Mutating a nanobody against a DUF1934 protein

A tyrosine on a strand of the target, the DUF1934 domain-containing protein of Sulfoacidibacillus thermotolerans, meets both side chains and backbone of the starting nanobody's CDR3 loop.

Target: MERTGVGGYYRAHYTEVAQGMEGSHTLIEVDLSDPHTPKMLMTRRGAVESEQSFILGTSTKGYYQVVSGNLAFDIETRRLRAKTDSRSLWIELEATFTFSQVEKIPFTAQIELTW

Starting nanobody: QVQLVESGGGLVQAGGSLRLSCAASGNIGIIGYMGWYRQTPGSQRELVATIRIYSGRFAGNTNYVDSVKGRFTISGDNAKNTVYLQMSSLKPEDTAVYYCNLLPLRPGPGGPYNYWGQGTQVTVSS

In silico complex, binder last:
């Protein structure tokens, strides 16, 4: 895992080993340089292609591109908080994913990156 | 956890028919895809047919590889969490191991995640 954490910008890169995602590379970028507008971008490449952008208080776009089909969606981020110490970055994320006109999927995650 | 159990494979003459079934145990998710892939030795697993999952149920949105359009039909039974592949007008080139697949789409860092069955052999003789 590669991490860059200067000026409130953090970057983590890792290779997925979970079943169904083997050989995919995940990049997580967290930008806390403007404390009023925290941002997170998650990018996957390989067996699963995707980008998901999270900007607090803003509607953004995401997609999945998989063999079964392509799926685009809107992302409404309600919470994006981060804490860091010398060896970890902890992220709290709440968002709603909206597909086409009607299907909304609420989502929460707590992400800990350690080095 | 989800387990996928395929059935219905076997040996059939060219021009014949088979119906594959895949029963899912557990939660198939709110949004995603379920369906069938096939693989021959020395090749990558290829998509055959999928049906979309919408609001926790099999929707009518289907997708097929071109080589099976008009011959294969995917359908779902929501009460049984089961998808079927009706294969008609079978050709020797349809011979493969057929795998059931479930791809529940999970937003954020933990998804998506493929579930696979163990496969069922379909052999189409000349």
């Amino acid at each position: 895992m590669e991490r860059t954490g200067v000026g409130g910008y953090y970057r983590a890169h890792y290779t997925e080993v979970a079943q169904g995602m083997e050989g995919s590379h995940t990049l997580i970028e967290v930008d806390l340089s403007d404390p009023h507008t925290p941002k997170m971008l998650m990018t996957r490449r390989g067996a699963v292609e995707s980008e998901q952008s999270f900007i607090l208080g803003t509607s953004t776009k995401g997609y999945y591109q998989v063999v079964s089909g392509n799926l685009a969606f809107d992302i409404e981020t309600r919470r994006l908080r981060a804490k860091t110490d010398s060896r970890s970055l902890w992220i709290e994320l709440e968002a709603t994913f909206t597909f086409s006109q009607v299907e909304k999927i609420p989502f929460t995650a707590q992400i800990e990156l350690t080095w | 956890q989800v387990q996928l159990v395929e059935s219905g494979g076997g040996l059939v003459q060219a021009g014949g028919s088979l119906r594959l079934s895949c029963a899912a145990s557990g939660n198939i998710g709110i949004i995603g895809y379920m369906g069938w892939y096939r693989q021959t030795p020395g090749s990558q697993r290829e998509l055959v047919a999928t049906i979309r999952i919408y609001s926790g149920r099999f929707a009518g949105n289907t997708n097929y590889v071109d080589s099976v359009k008009g011959r294969f039909t995917i359908s779902g039974d929501n009460a049984k969490n089961t998808v079927y592949l009706q294969m008609s007008s079978l050709k020797p080139e349809d011979t493969a191991v057929y795998y059931c697949n479930l791809l529940p789409l999970r937003p954020g860092p933990g998804g998506p995640y493929n579930y696979w069955g163990q496969g069922t052999q379909v052999t189409v003789s000349s």

That tyrosine is Tyr64. Numbering runs sequentially along each chain, without an antibody scheme. All structures and binding effects here are computed predictions, not measurements. Each design mutates the incumbent, the best binder so far; the residues it contacts belong to the target.

Design 1. Pro112Ala+Tyr113Leu alters CDR3, where the proline rests on target Val48 and Tyr64 and the tyrosine on Ala18. The pair is predicted to be neutral and is not kept. Ala112 retains only Val48, Leu113 grazes Gln19 and Met21, and binder Gly111 loses its backbone hydrogen bond to Arg44. The contacts do not explain why these losses cost so little.

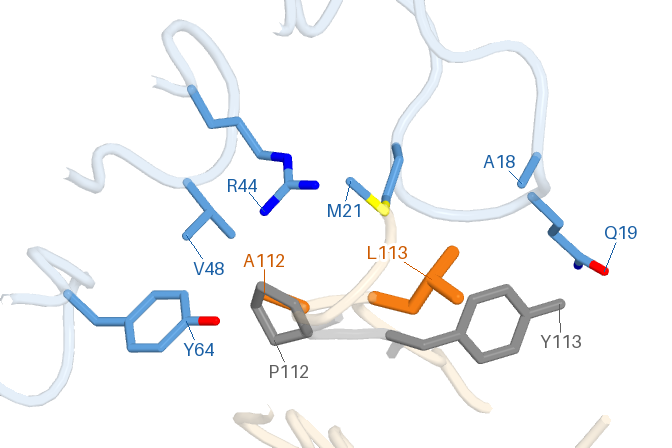
Pro112Ala+Tyr113Leu, with old side chains gray, new ones orange, and target residues including Ala18, Val48 and Tyr64 blue. Each close-up shows one of several predicted models, with close polar atoms joined by dashes; the discussion ignores those that don't recur across predictions.

Design 2. Tyr54Met replaces a CDR2 ring lying against target Val102 and Glu103. Predicted binding is about unchanged, and the incumbent stays. Methionine still reaches target Glu103, suggesting that the ring is dispensable.

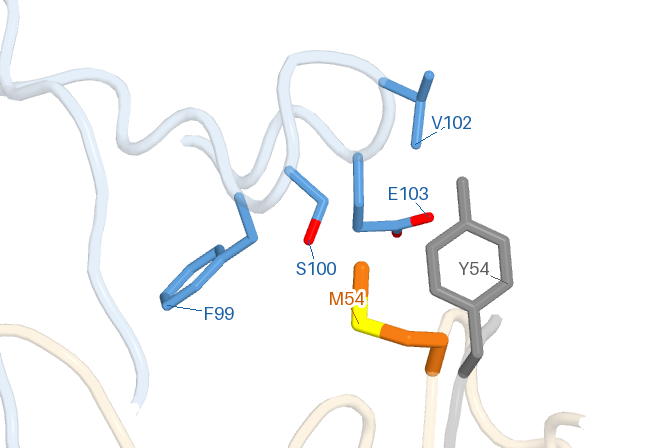
Tyr54Met beside target Val102 and Glu103.

Design 3. Tyr33Ser+Asn114Gln changes a CDR1 contact with target Ser68 and a CDR3 contact with Gly20. The design is expected to be a weaker binder and is dropped. It has no reliable modelled pose; either losing the ring or lengthening the amide side chain could be responsible.

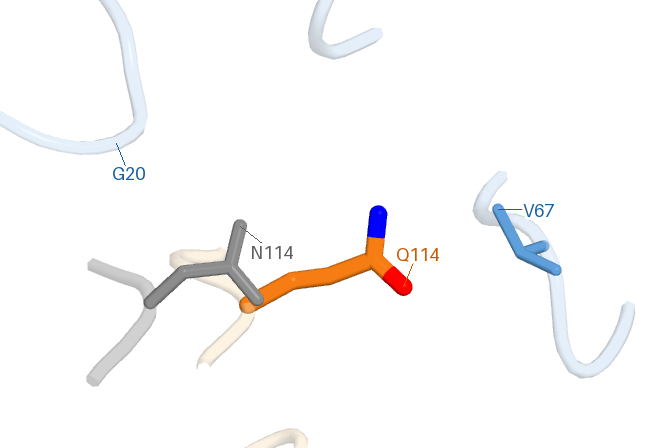
Asn114Gln near target Gly20 and Val67.

Design 4. Leu103Glu+Tyr115Leu replaces a CDR3 leucine touching target Val66 and a tyrosine with no steady partner. The pair is predicted to be beneficial and becomes the incumbent. Binder Glu103 lies against Val66 and Val67, hydrogen-bonding to the backbone of Val67 and Ser68 and to the Ser68 hydroxyl, while Leu115 meets Gln19. A carboxylate can satisfy polar groups that leucine cannot, which may explain the gain, though neither mutation is tested alone.

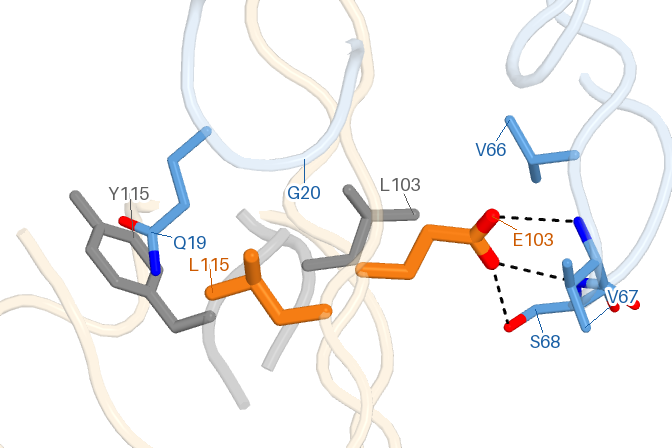
Leu103Glu+Tyr115Leu with target Gln19, Val66, Val67 and Ser68.

Design 5. Ser55Trp+Pro112Ile changes a CDR2 serine whose backbone bonds to target Glu103, and the proline now seated on Val48, Ser50, Tyr64 and Val66. This design is predicted to bind more weakly and is set aside. Trp55 reaches Ile105 and Pro106, and binder Arg52 gains a salt bridge to target Glu103. However, Ile112 keeps only Tyr64, and binder Arg106 loses its backbone bond to that tyrosine. Poorer CDR3 seating may outweigh the CDR2 gains.

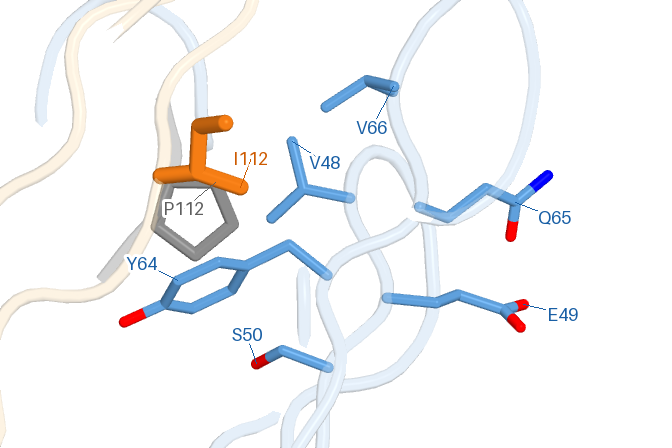
Pro112Ile among target Val48, Ser50, Tyr64 and Val66.

Design 6. Tyr54Met+Tyr113Val removes rings that touch target Glu103 and the Gly20–Met21 loop, respectively. The result is predicted to bind more tightly, and both mutations carry forward. The new residues keep the same partners, so contacts leave the gain unexplained. Because Tyr54Met alone is neutral in design 2, valine is the likelier contributor, although the background differs.

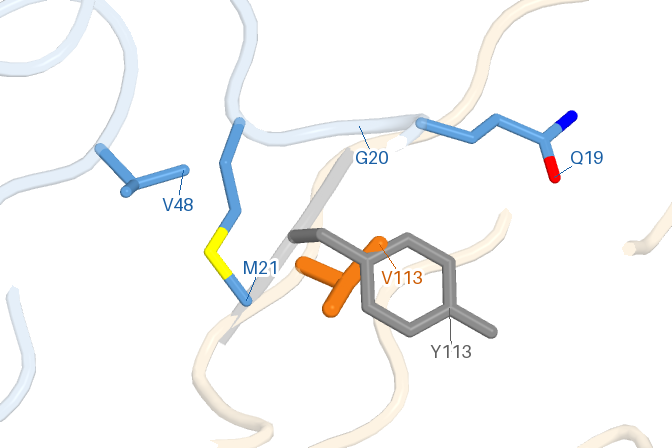
Tyr113Val beside target Gly20 and Met21.

Design 7. Gly110Asp+Gly111Arg puts charges on CDR3 glycines, the first skimming target Met21 and the second bonding through its backbone to Arg44. The pair is predicted to be strongly deleterious and is discarded. No dependable pose emerges. The turn may need glycine's flexibility, or the new arginine may be repelled by target Arg44.

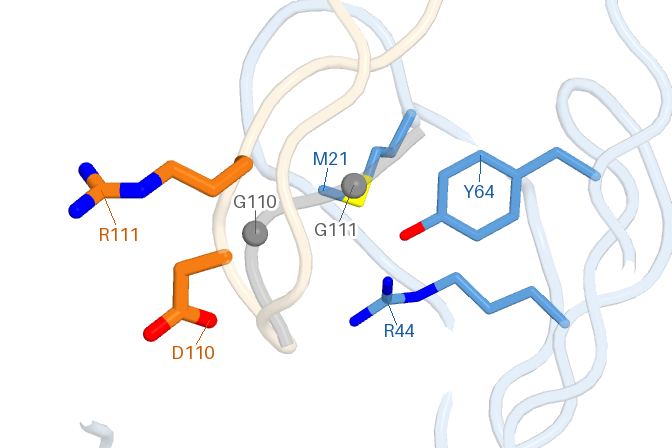
Gly110Asp+Gly111Arg laid onto the earlier design's pose, near target Met21, Arg44 and Tyr64.

Design 8. Leu105Phe+Pro112Trp enlarges CDR3 residues that share target Tyr64 and Val66, with the leucine also touching Leu71 and the proline Ser50. A much weaker binder is expected, so the incumbent stands. Phe105 shifts to Phe97, Trp112 only brushes Met21, and the loop's backbone bonds to Tyr64 and Gln52 disappear. The added bulk probably displaces the loop.

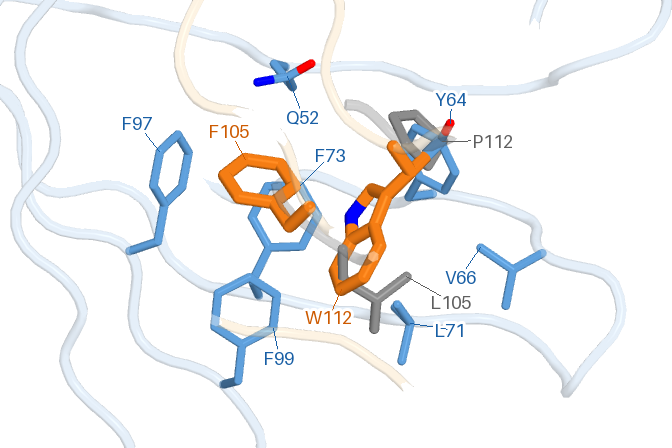
Leu105Phe+Pro112Trp with target Tyr64, Val66, Leu71 and Phe97.

Design 9. Ser55Val+Arg106Leu replaces the CDR2 serine, now only just reaching target Glu103, and the CDR3 arginine whose backbone bonds to Tyr64. The design is predicted to bind far more weakly and is not retained. Its placement is uncertain, and since leucine could make the same backbone bond, the old contacts offer no clear cause.

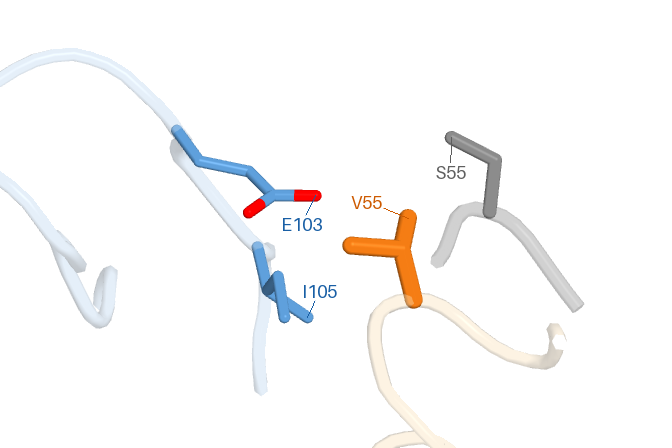
Ser55Val near target Glu103 and Ile105.

Design 10. Ile31Pro+Glu103Asp alters a CDR1 residue resting on target Phe99 and Ile105, and shortens the binder glutamate bonded to Val67 and Ser68. The combination is predicted to be highly deleterious and is dropped. With no trustworthy pose, the reasons are tentative: proline may distort CDR1, or aspartate may fall short of the target loop.

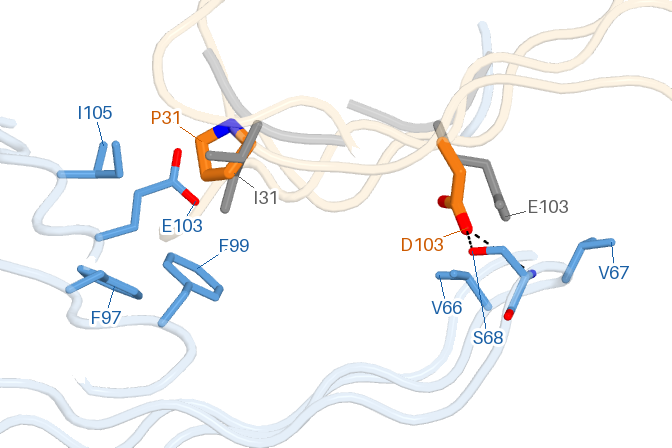
Ile31Pro+Glu103Asp with target Val67, Ser68, Phe99 and Ile105.

Design 11. Met54Gln makes the CDR2 side chain against target Glu103 more polar. It is predicted to be neutral, and methionine stays. Glutamine keeps that contact, suggesting a position tolerant of varied chemistry.

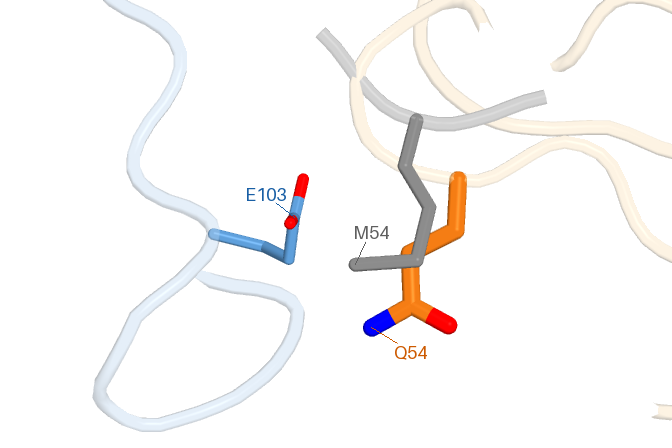
Met54Gln beside target Glu103.

Design 12. Gly108Phe+Pro112Val changes a CDR3 glycine whose backbone bonds to target Gln52, and the proline on Ser50, Tyr64 and Val66. The design is expected to be a far weaker binder and is rejected. It cannot be placed with confidence. A ring may crowd the turn, while valine gives up proline's backbone constraint.

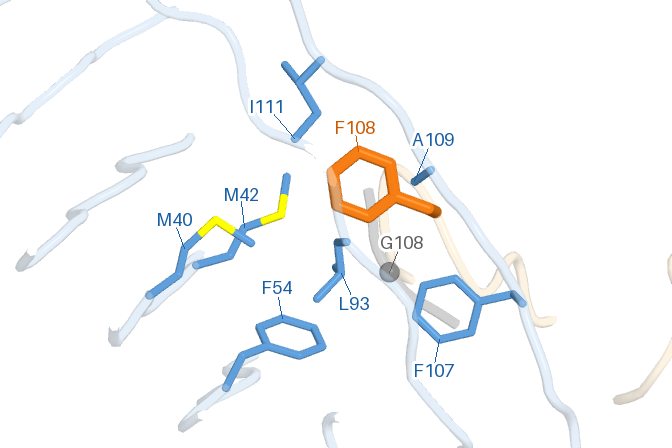
Gly108Phe among target Met42, Phe107, Ala109 and Ile111.

Design 13. Leu105Tyr alone replaces the CDR3 leucine nestled against target Tyr64, Val66 and Leu71. It is predicted to bind much more weakly, so leucine remains. Tyrosine keeps Tyr64, reaches Phe73 and Phe99 and hydrogen-bonds to Gln52, but leaves Val66 and Leu71. Together with design 8, this suggests that new aromatic contacts cannot replace leucine's compact fit.

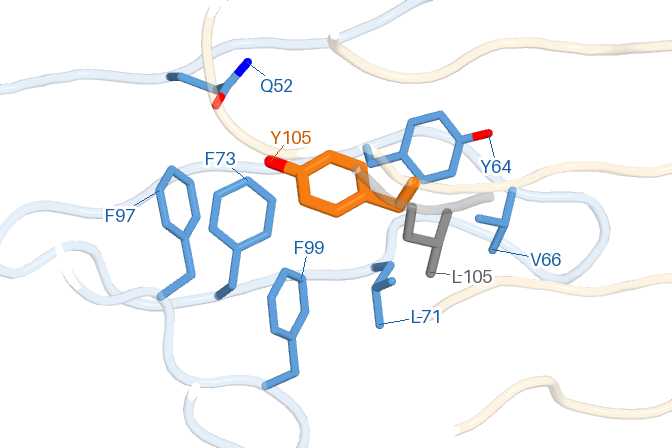
Leu105Tyr with target Gln52, Tyr64, Val66, Leu71 and Phe73.

Design 14. Asn114Ser shortens a CDR3 residue bonded backbone to backbone with target Gly20. The mutation is predicted to be beneficial and joins the incumbent. That bond persists, and binder Tyr33 gains contact with Val66. A smaller side chain may let the binder settle more closely.

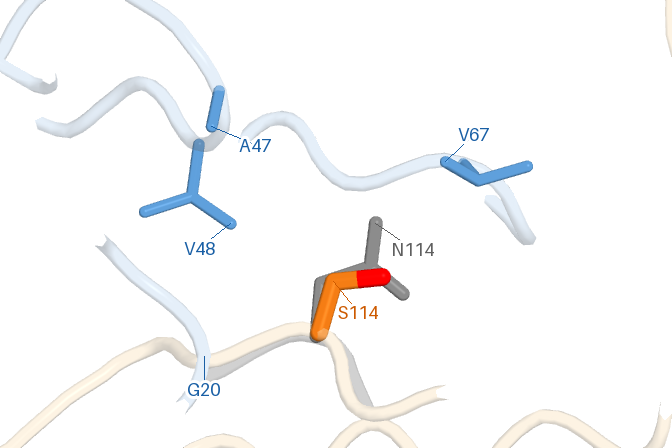
Asn114Ser near target Gly20, Val48 and Val67.

Design 15. Pro107Arg+Gly110Asp changes a CDR3 proline lying on target Phe97, Ile105 and Phe107, and the glycine near Met21. The pair is predicted to be severely deleterious and is discarded. No reliable pose results. Arginine's charge probably suits that hydrophobic patch poorly, but Gly110Asp, shared with design 7, could also be responsible.

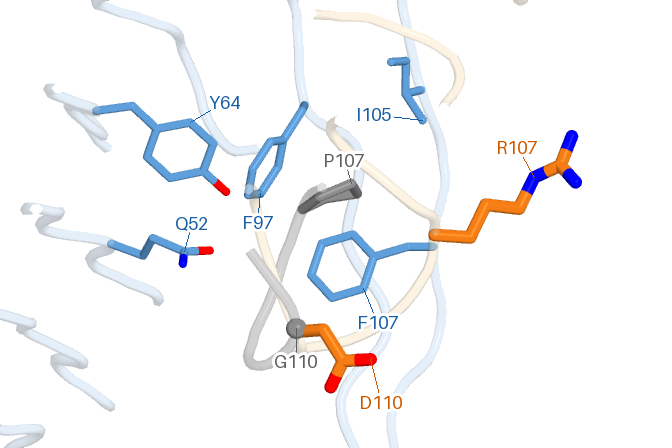
Pro107Arg+Gly110Asp laid onto the earlier design's pose, with target Phe97, Ile105 and Phe107.

Design 16. Tyr33Phe+Gly108Tyr removes the hydroxyl from the CDR1 ring on target Val66 and Ser68, and adds a ring to the glycine bonded to Gln52. Much weaker binding is predicted, and neither is kept. Phe33 adds Gly69 and Leu71. Tyr108 occupies Met42 and Ile111, while binder Pro109 loses both, along with Ala109. The tyrosine appears to evict its neighbor from a hydrophobic seat.

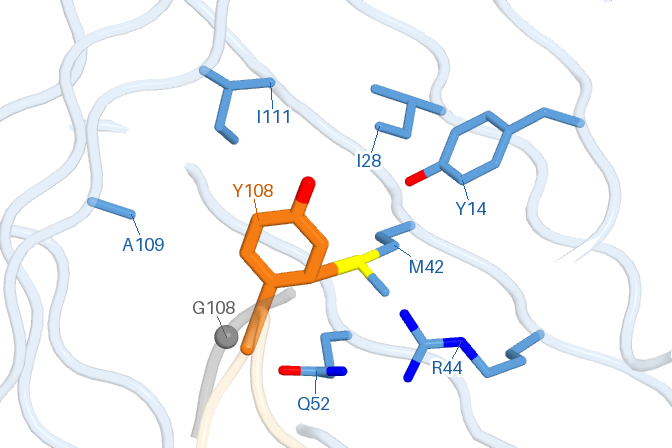
Gly108Tyr among target Met42, Gln52, Ala109 and Ile111.

Design 17. Gly108Leu+Pro109Ala changes the same Gln52-bonded glycine and the adjacent proline, which sits on target Met42, Ala109 and Ile111 and bonds through its backbone to Arg44. This design is expected to be a much weaker binder and is dropped. Its pose is unresolved. Leucine may crowd the turn, and alanine would fill less of the proline's seat.

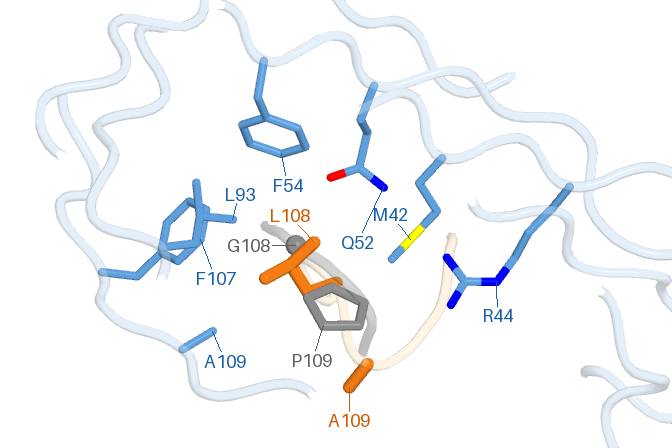
Gly108Leu+Pro109Ala with target Met42, Arg44, Gln52 and Ala109.

The best overall is design 14, carrying Tyr54Met+Leu103Glu+Tyr113Val+Asn114Ser+Tyr115Leu. It is predicted to bind far more tightly than the start, with moderate confidence in the modelled interface.

Final nanobody: QVQLVESGGGLVQAGGSLRLSCAASGNIGIIGYMGWYRQTPGSQRELVATIRIMSGRFAGNTNYVDSVKGRFTISGDNAKNTVYLQMSSLKPEDTAVYYCNLEPLRPGPGGPVSLWGQGTQVTVSS

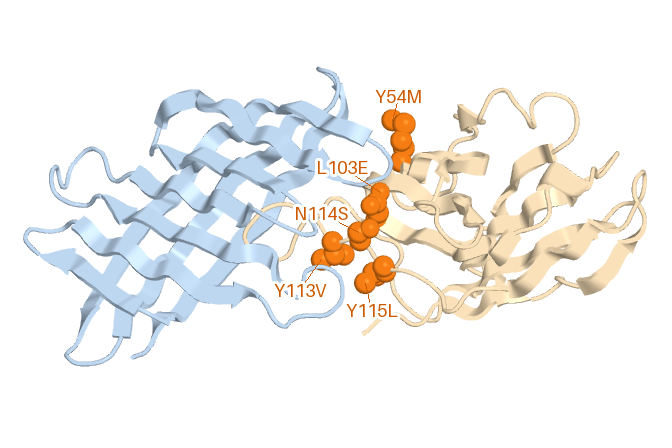
The whole final complex, with the target pale blue, the binder pale orange and mutated side chains as orange spheres.

The predictions favor an interface carried by CDR3, with compact nonpolar side chains on the target's strands: binder Leu105 on Tyr64, Val66 and Leu71, Pro107 on Phe97 and Phe107, Pro109 on Met42 and Ile111, and Pro112 beside Tyr64. They favor keeping binder Gly108, Gly110 and Gly111 in a loop whose backbone bonds to Arg44, Gln52 and Tyr64. In CDR1, Ile31 and Tyr33 add supporting contacts.

They also favor a small serine at binder 114 and, on evidence from paired mutations, glutamate at 103 to hydrogen-bond with the target's Val67–Ser68 loop, plus aliphatic residues at 113 and 115. Binder position 54 is permissive. The changes to avoid are aromatics at 105 and, though tested only in combinations, bulk at 108 or 112 and new charges in the 107–111 turn.